# Antibody Fv variants against a bacterial ferredoxin

The target is a bacterial ferredoxin, a small iron–sulfur electron carrier. The binding site spans loops and short helical stretches that mix acidic and nonpolar residues.

Target sequence: MTYVIAEPCIGVKDGACIDVCPVDCIYTTPEADQMFINPDECIDCAACEPVCPVAAIFAEDQVPAKWEAFKAKNREFFIGKDLNALKEATRLAPKKLKA

Starting Fv: VH: QVQLVQSGAEVKKPGSSVKVSCKASGGSFSRSTINWVRQAPGQGLEWMGGIIIYRGHTNYAQKFQGRVTITADKSTSTAYMELSSLRSEDTAVYYCARNDYSRERRGNGMFVWGQGTTVTVSS VL: QSVLTQPPSASGTPGQRVTISCSGSSSNIGKYRVNWYQQLPGTAPKLLIYDNNKRPSGVPDRFSGSKSGTSASLAISGLQSEDEADYYCAALDGKTFGTVFGGGIKLTVL

Folding the sequences together gives this model.
């Protein structure tokens, strides 16, 4: 099981979740509309969930029905991507997009 | 073999500070969380705080906020807990405990515990 | 509140099955995974169950965990004298962003 970043993150990308992830599995790019958790790296520790200022992060089995599609959106973001390149893109991407 | 070895027992006077060390061996220190848990004589376990080593993020139980400082030194694989303004009710065994992060050991379980450090606060 | 509630003691006889309870709230057990720790007299705690119902390597399969709603249970089948210990449940608490423990339960094997 993993954690999922859902719709409230879109256009916000605060970044607090990245600071508390002990395995560094949360990514974005300048072009991406949200942060994404890599389900293949996530160790299900829950540390990212309470720090999100817009309450966008859920355990996979607790994702509200209206946001079910975000399970696939998080996983599909990583298809065909080099994780080392994504770490650099994440570092460079603008964060805290809403004041 | 992942192990946590703590510094030795301490006797302290009220109002002083104590700093307990917790040296990790084996495993990936940078990919772990070190927690500090204390146990007063005859009492249960009480979480004091922890540090996520990768980025140095600390989190403290509200009861200890302002008196506890948790730090880590990646170069020596050692975490520290410092408790200030000691009182007699701070007499306890202090444990460090480590979350082991892997796909096999998911969640926030504390898989490895130090041997404990007895701190006695008396005048 | 963020404190997990356990009865102070329980007892059983060798060979019996005992169940140890842990009660929390929607901000901890209701939302986050439960871990169980065993503490033998004079020793450091040891992780017994993690992720609600999983056993670390070396923990016998007669120990099992479950979770329902805001409550969790540890079951010990085939009770043995060496199972006499204190048992603590633990979970993340969303209100405090830290770990909360139950008060502990002393299991006596008669």
């Amino acid at each position: 099981m993993t954690y999922v970043i859902a719709e409230p993150c879109i256009g916000v990308k605060d970044g607090a979740c990245i600071d508390v992830c002990p395995v560094d599995c949360i990514y974005t790019t300048p072009e991406a509309d949200q942060m994404f958790i890599n389900p293949d790296e996530c160790i299900d520790c829950a540390a990212c969930e309470p720090v999100c200022p817009v309450a966008a992060i859920f355990a996979e089995d607790q994702v509200p029905a209206k946001w079910e599609a975000f399970k696939a959106k998080n996983r599909e973001f990583f298809i065909g991507k080099d994780l080392n390149a994504l770490k650099e893109a994440t570092r460079l991407a603008p964060k805290k997009l809403k004041a | 073999q992942v192990q946590l070895v703590q510094s030795g027992a301490e006797v302290k006077k009220p109002g002083s500070s104590v700093k307990v060390s917790c040296k990790a061996s084996g495993g990936s220190f940078s990919r772990s969380t070190i927690n500090w848990v204390r146990q007063a004589p005859g009492q249960g376990l009480e979480w004091m705080g922890g540090i996520i080593i990768y980025r140095g993020h600390t989190n403290y139980a509200q009861k200890f906020q302002g008196r506890v400082t948790i730090t880590a030194d990646k170069s020596t694989s050692t975490a520290y807990m410092e408790l200030s303004s000691l009182r007699s009710e701070d007499t306890a065994v202090y444990y460090c405990a480590r979350n082991d992060y892997s796909r096999e050991r998911r969640g926030n379980g504390m898989f490895v515990w130090g041997q404990g450090t007895t701190v006695t606060v008396s005048s | 509140q963020s404190v997990l509630t356990q009865p102070p003691s329980a007892s059983g006889t060798p060979g019996q099955r005992v169940t140890i309870s842990c009660s929390g709230s929607s901000s901890n057990i209701g939302k986050y995974r439960v871990n169980w720790y065993q503490q033998l007299p004079g020793t450091a705690p040891k992780l017994l169950i993690y992720d609600n119902n999983k056993r670390p390597s070396g923990v016998p399969d007669r120990f099992s965990g479950s979770k329902s709603g805001t409550s969790a249970s540890l079951a010990i089948s085939g009770l043995q004298s060496e199972d006499e210990a204190d048992y603590y449940c633990a979970a993340l608490d969303g209100k405090t962003f830290g770990t909360v423990f139950g008060g502990g339960i002393k299991l006596t094997v008669l």

Binder residues are marked HC (heavy chain) or LC (light chain), unmarked residues belong to the target, and numbering is sequential along each chain. All structures and binding effects are computed, not measured. Each step is compared with the parent sequence, the best design up to that point.

## LC CDR1 and the HC loops

The first step mutates HC asparagine 108 to tryptophan and LC tyrosine 32 to histidine, and predicted binding is much weaker. In the parent sequence, LC Tyr32 rests against Ala46 and hydrogen-bonds to Glu49, while HC Asn108 only grazes Cys45. The variant cannot be placed reliably, and neither mutation can be singled out.

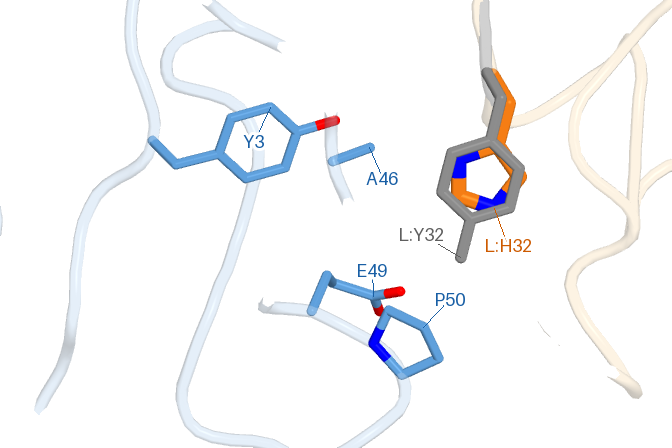
LC tyrosine 32 to histidine, overlaid on the parent pose near Ala46 and Glu49, with the old side chain gray, the new one orange and target residues blue. Only one of the repeated predictions is pictured each time, with dashes for its possible hydrogen bonds; the description keeps to bonds found in a majority of the models.

Combining HC methionine 110 to leucine, LC lysine 31 to arginine and LC glycine 94 to proline has a positive predicted effect. LC Arg31 keeps the salt bridge to Glu49 but loses a backbone hydrogen bond to Gln62; the other positions make little or no contact. Elsewhere, HC Arg106 gains a salt bridge to Asp44. The contributions cannot be separated, and all three mutations are carried forward.

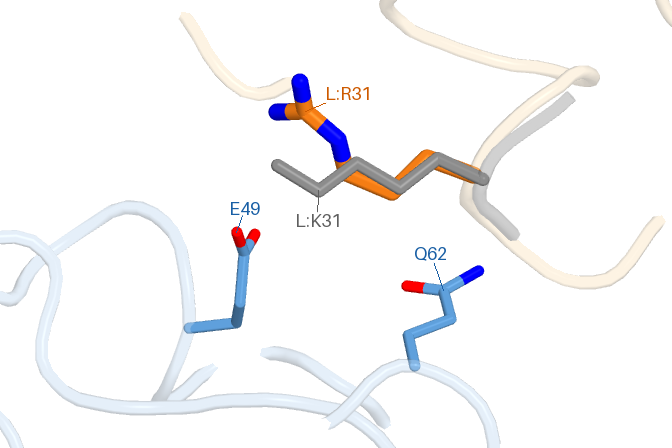
LC lysine 31 to arginine, with Glu49 and Gln62.

A variant with HC tyrosine 54 to valine, HC arginine 106 to tryptophan and LC tyrosine 32 to glutamate underperforms severely in silico. No dependable pose emerges. The mutations remove a ring lying against Pro22 and Asp24, take away a charge partner of Asp44, and put an acid near Glu49, any of which could contribute.

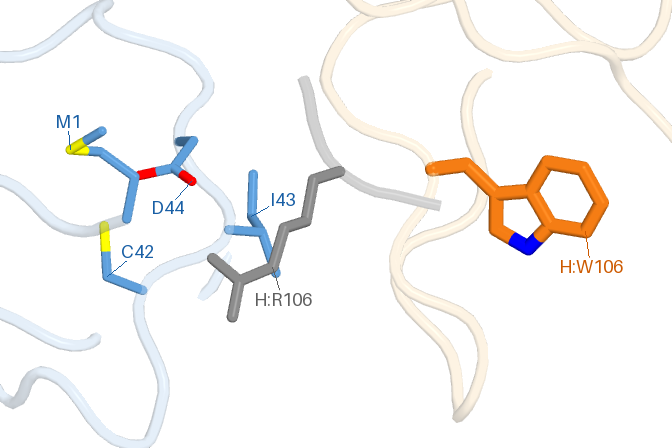
HC arginine 106 to tryptophan, overlaid on the parent pose near Ile43 and Asp44.

Together, HC arginine 55 to serine, HC glycine 107 to leucine and LC glycine 30 to aspartate are expected to hurt greatly. In the parent sequence, HC Arg55 pairs with Asp19 and Asp24, and HC Gly107 shares a backbone hydrogen bond with Ile43. The new geometry is uncertain, but a more negative binder plausibly suits this acidic surface poorly.

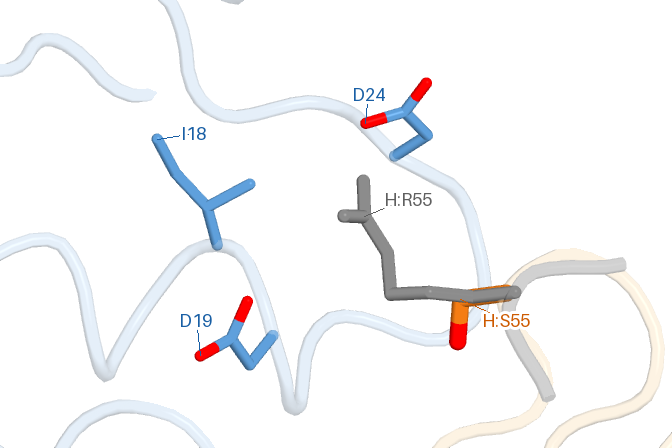
HC arginine 55 to serine, overlaid on the parent pose near Asp19 and Asp24.

Mutating HC arginine 103 to lysine and LC proline 94 to lysine leaves predicted binding about the same. HC Lys103 gives up the arginine's hydrogen bonds to the backbone of Pro39, Asp40 and Cys42, whereas LC Lys94 gains a salt bridge to Glu49. Loss and gain may offset each other; neither mutation is kept.

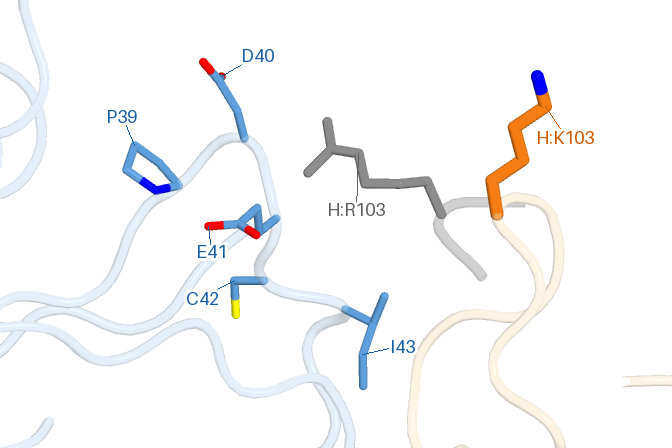
HC arginine 103 to lysine, with Pro39, Asp40 and Cys42.

The next step joins HC tyrosine 101 to valine, HC arginine 103 to tyrosine and LC tyrosine 32 to tryptophan, and is predicted to destabilize the complex sharply. HC Tyr101 covers Pro22, Val23 and Ile43, a nonpolar patch that valine may be too short to span. The other mutations replace hydrogen-bonding side chains, but without a credible pose the cause remains open.

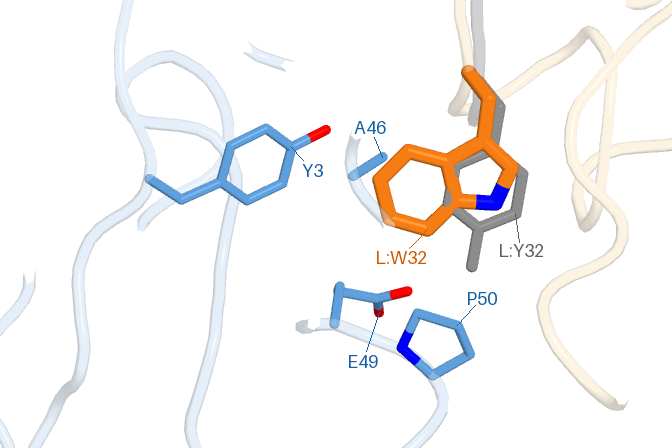
LC tyrosine 32 to tryptophan, overlaid on the parent pose near Ala46 and Glu49.

## The three HC loops

With HC arginine 106 to alanine alone, predicted binding is far weaker. The arginine hydrogen-bonds to the backbone of Met1 and Cys42, lies along Ile43 and pairs with Asp44. Alanine retains only a glancing contact with Ile43, suggesting that this position needs reach and a charged hydrogen-bond donor.

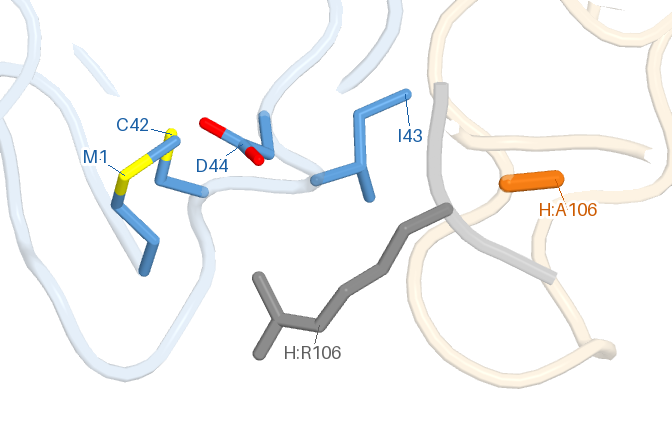
HC arginine 106 to alanine, with Met1, Cys42, Ile43 and Asp44.

For HC threonine 33 to phenylalanine, the predicted effect is negative. Threonine just brushes Pro22, and the larger ring finds no lasting contact. LC Arg33 stops packing against Asp44 while HC Arg31 engages Val23, so the contacts offer no clear explanation.

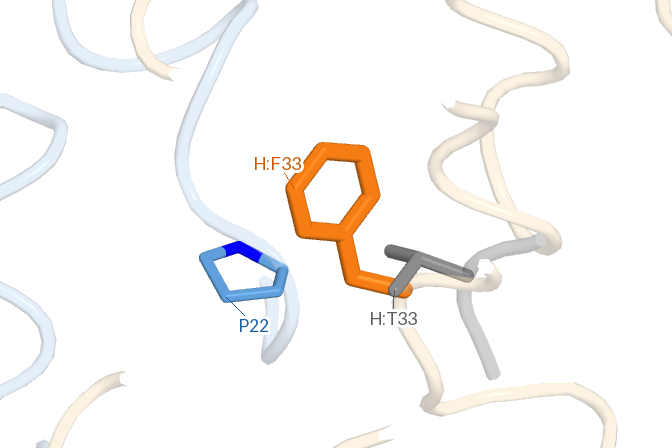
HC threonine 33 to phenylalanine, with Pro22.

Changing HC arginine 106 to isoleucine is expected to hurt substantially. The model settles on no reliable arrangement. Isoleucine could in principle pack against Ile43, but its side chain has neither charge nor hydrogen-bond donors, so nonpolar bulk appears insufficient here.

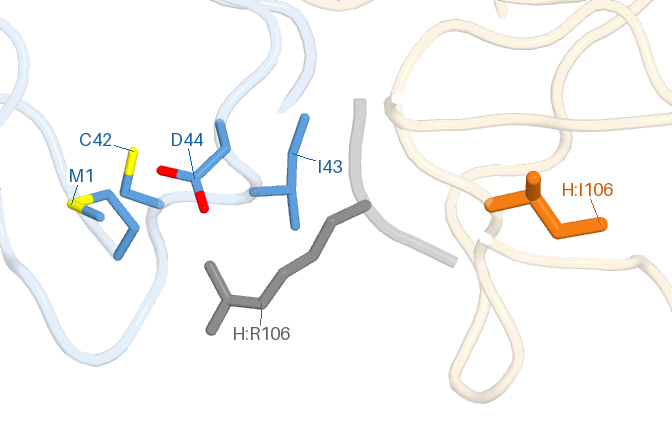
HC arginine 106 to isoleucine, overlaid on the parent pose near Ile43 and Asp44.

The pairing of HC arginine 106 to asparagine with LC proline 94 to lysine underperforms in silico. Asparagine touches Asp44 but reproduces none of the arginine's polar bonds, while LC Lys94 again pairs with Glu49. Either mutation could explain why the loss is milder than with alanine.

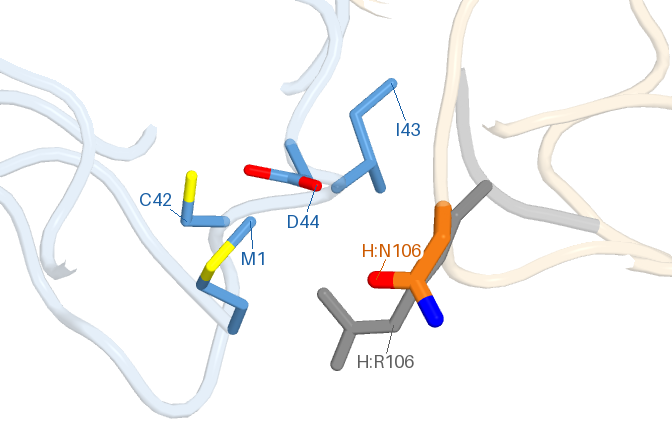
HC arginine 106 to asparagine, with Met1, Cys42, Ile43 and Asp44.

The mutation of HC arginine 55 to lysine is roughly neutral in silico and is not kept. Lysine loses the salt bridge to Asp19, retains the one to Asp24, and hydrogen-bonds to the backbone of Ile18 and Cys21. Either long, positive side chain seems adequate.

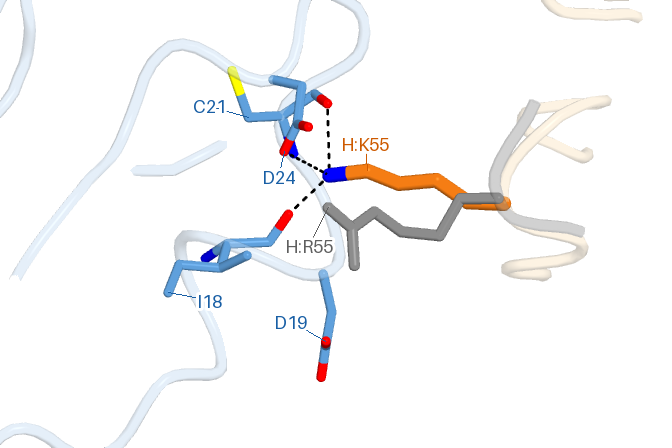
HC arginine 55 to lysine, with Ile18, Asp19, Cys21 and Asp24.

Mutating HC glycine 107 to arginine has a strongly negative predicted effect. Glycine comes close enough to bond backbone to backbone with Ile43, and a large side chain probably obstructs that approach, even with a charge that complements the target. The variant yields no trustworthy pose to confirm this.

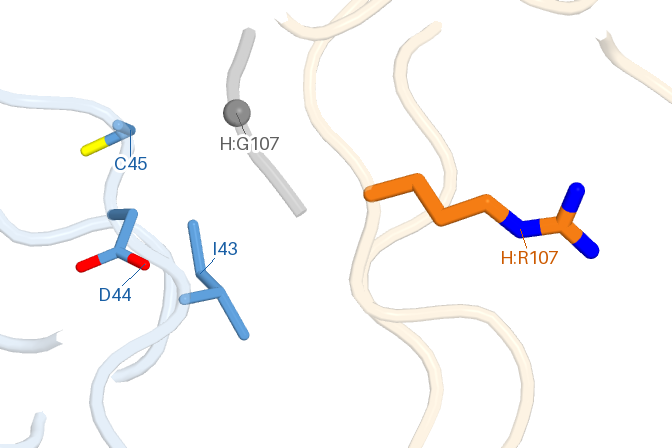
HC glycine 107 to arginine, overlaid on the parent pose near Ile43, Asp44 and Cys45.

## LC CDR3 and neighbouring loops

With HC serine 102 to threonine and LC phenylalanine 97 to methionine, predicted binding is stronger, and both enter the parent sequence. LC Met97 keeps the ring's contacts with Pro50 and Val51 and also reaches Ala47, perhaps through its flexibility. HC Thr102, like the serine, only skims Ile43. Neither mutation is tested alone.

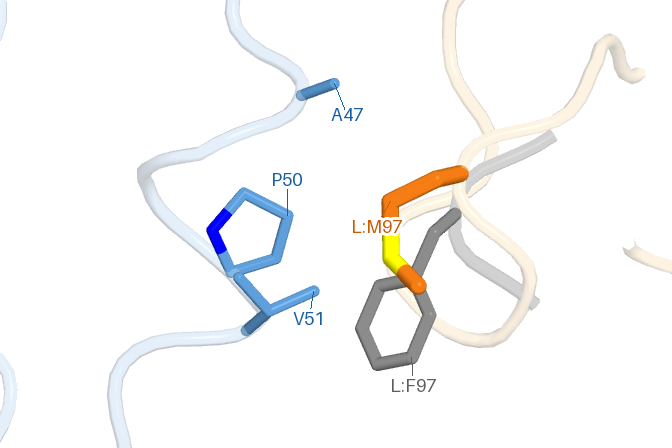
LC phenylalanine 97 to methionine, with Ala47, Pro50 and Val51.

Introducing LC arginine 33 to glutamate with LC leucine 92 to glycine is predicted to destabilize the complex greatly. The first reverses the charge that pairs with Asp44, and the second removes the side chain covering Ala46. Repulsion and lost packing are both plausible, although the variant's placement is unresolved.

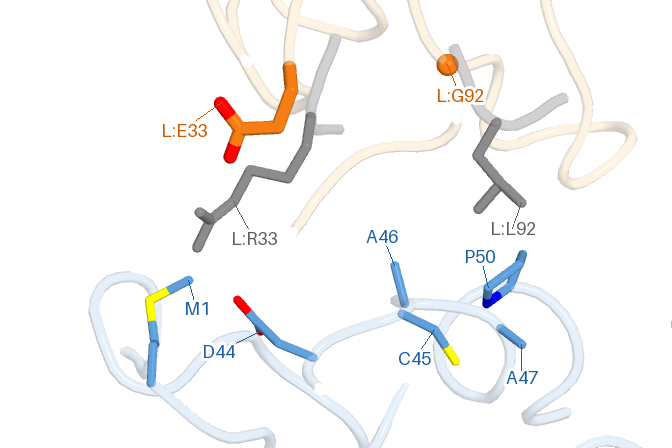
LC leucine 92 to glycine and LC arginine 33 to glutamate, with Asp44 and Ala46.

The variant carrying LC methionine 97 to serine outperforms the parent sequence in silico and replaces it. Serine releases Pro50 and Val51 but stays against Ala47 and hydrogen-bonds to its backbone. A well-placed hydroxyl appears to be worth more here than broader nonpolar contact.

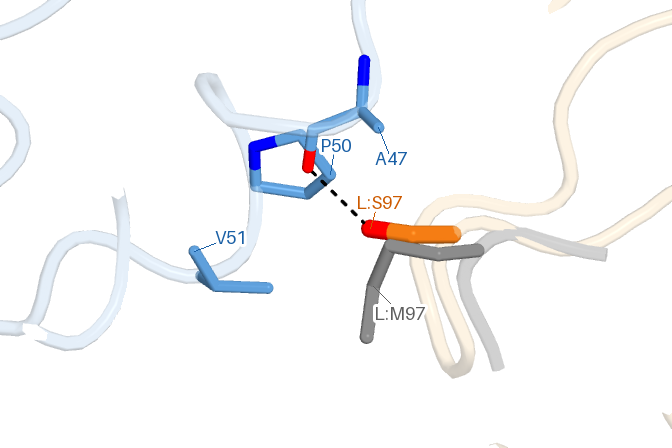
LC methionine 97 to serine, with Ala47, Pro50 and Val51.

## HC CDR3 and the CDR2 loops

After mutation of HC glycine 107 to proline, predicted binding is weaker. The backbone bond to Ile43 disappears, as might follow from proline's lack of an amide hydrogen, and HC Arg106 loses its bond to Met1. New packing of HC Asn108 against Cys45 apparently does not compensate.

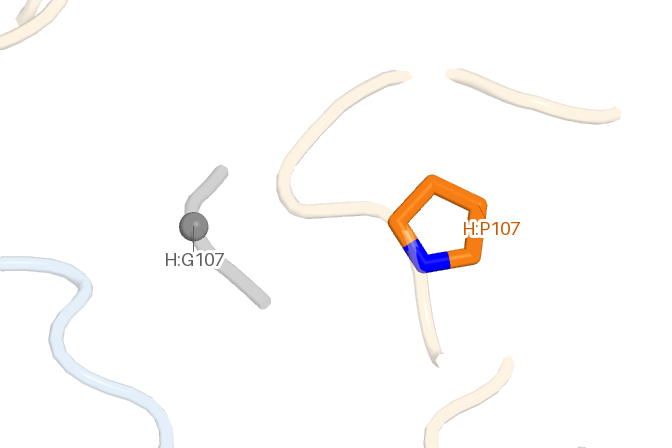
HC glycine 107 to proline, with the parent binder overlaid on the variant's pose.

Jointly, HC tyrosine 54 to histidine, HC threonine 102 to methionine and HC asparagine 108 to valine have a large negative predicted effect. Histidine bonds to the Pro22 backbone but loses the tyrosine's packing and its bonds to the backbone of Cys21 and Asp24. HC Val108 meets Cys45, while HC Met102 makes no persistent contact. HC Arg103 and HC Arg106 also lose bonds to the target backbone, suggesting a wider disturbance of the loop.

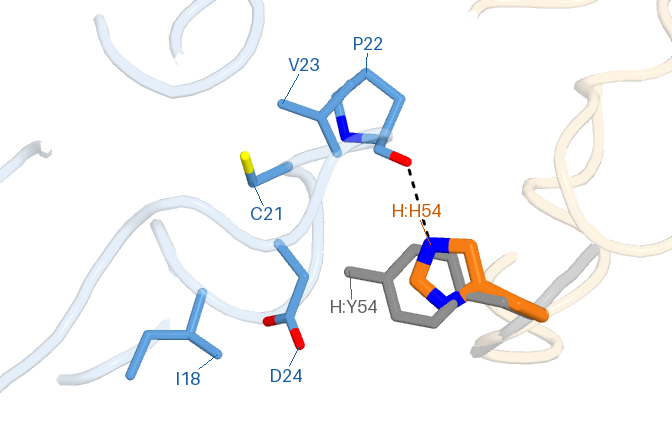
HC tyrosine 54 to histidine, with Cys21, Pro22 and Asp24.

Combining HC glycine 107 to lysine with LC aspartate 51 to proline gives much weaker predicted binding. LC Asp51 has no stable target contact to lose, and the variant has no convincing pose. Crowding near Ile43 would fit the arginine result at HC position 107, though the proline may also contribute.

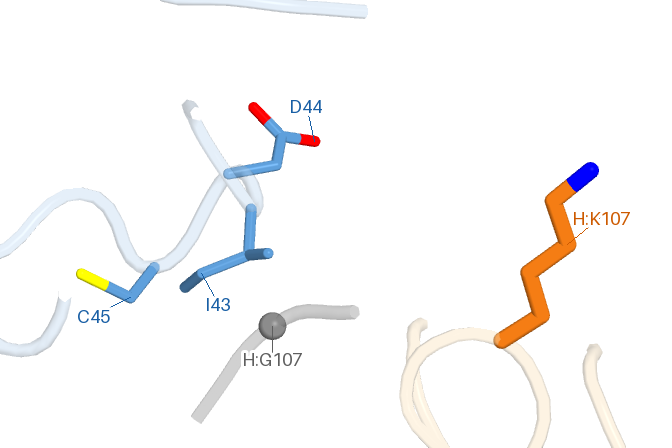
HC glycine 107 to lysine, overlaid on the parent pose near Ile43, Asp44 and Cys45.

## The whole interface

The best design differs from the start by HC Thr102, HC Leu110, LC Arg31, LC Pro94 and LC Ser97. Its predicted binding is much stronger, and its interface is modelled with confidence.

Final Fv: VH: QVQLVQSGAEVKKPGSSVKVSCKASGGSFSRSTINWVRQAPGQGLEWMGGIIIYRGHTNYAQKFQGRVTITADKSTSTAYMELSSLRSEDTAVYYCARNDYTRERRGNGLFVWGQGTTVTVSS VL: QSVLTQPPSASGTPGQRVTISCSGSSSNIGRYRVNWYQQLPGTAPKLLIYDNNKRPSGVPDRFSGSKSGTSASLAISGLQSEDEADYYCAALDPKTSGTVFGGGIKLTVL

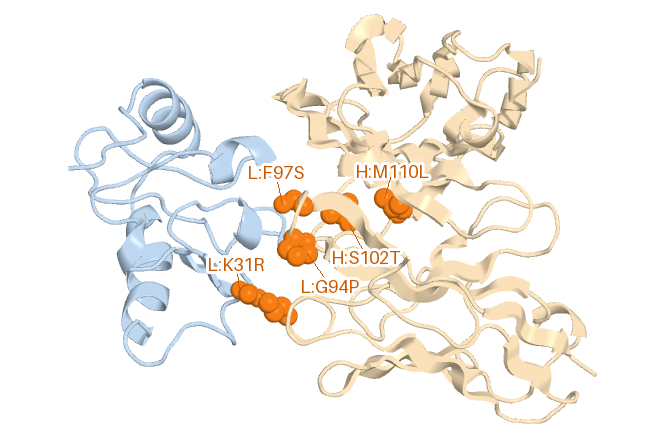
The final complex, with the target pale blue, the binder pale orange and side chains that differ from the start as orange spheres.

The predictions favor a binder that meets this ferredoxin's acids with positive charge and its exposed backbone with hydrogen bonds. Single mutations support arginine at HC 106, glycine at HC 107, either arginine or lysine at HC 55, and a small hydroxyl side chain at LC 97. Combined mutations suggest, less firmly, keeping tyrosines at HC 54, HC 101 and LC 32, arginines at HC 103 and LC 33, and leucine at LC 92. The predictions disfavor uncharged replacements at HC 106, bulk or proline at HC 107, a large ring at HC 33 and, probably, acids facing Asp44 or Glu49.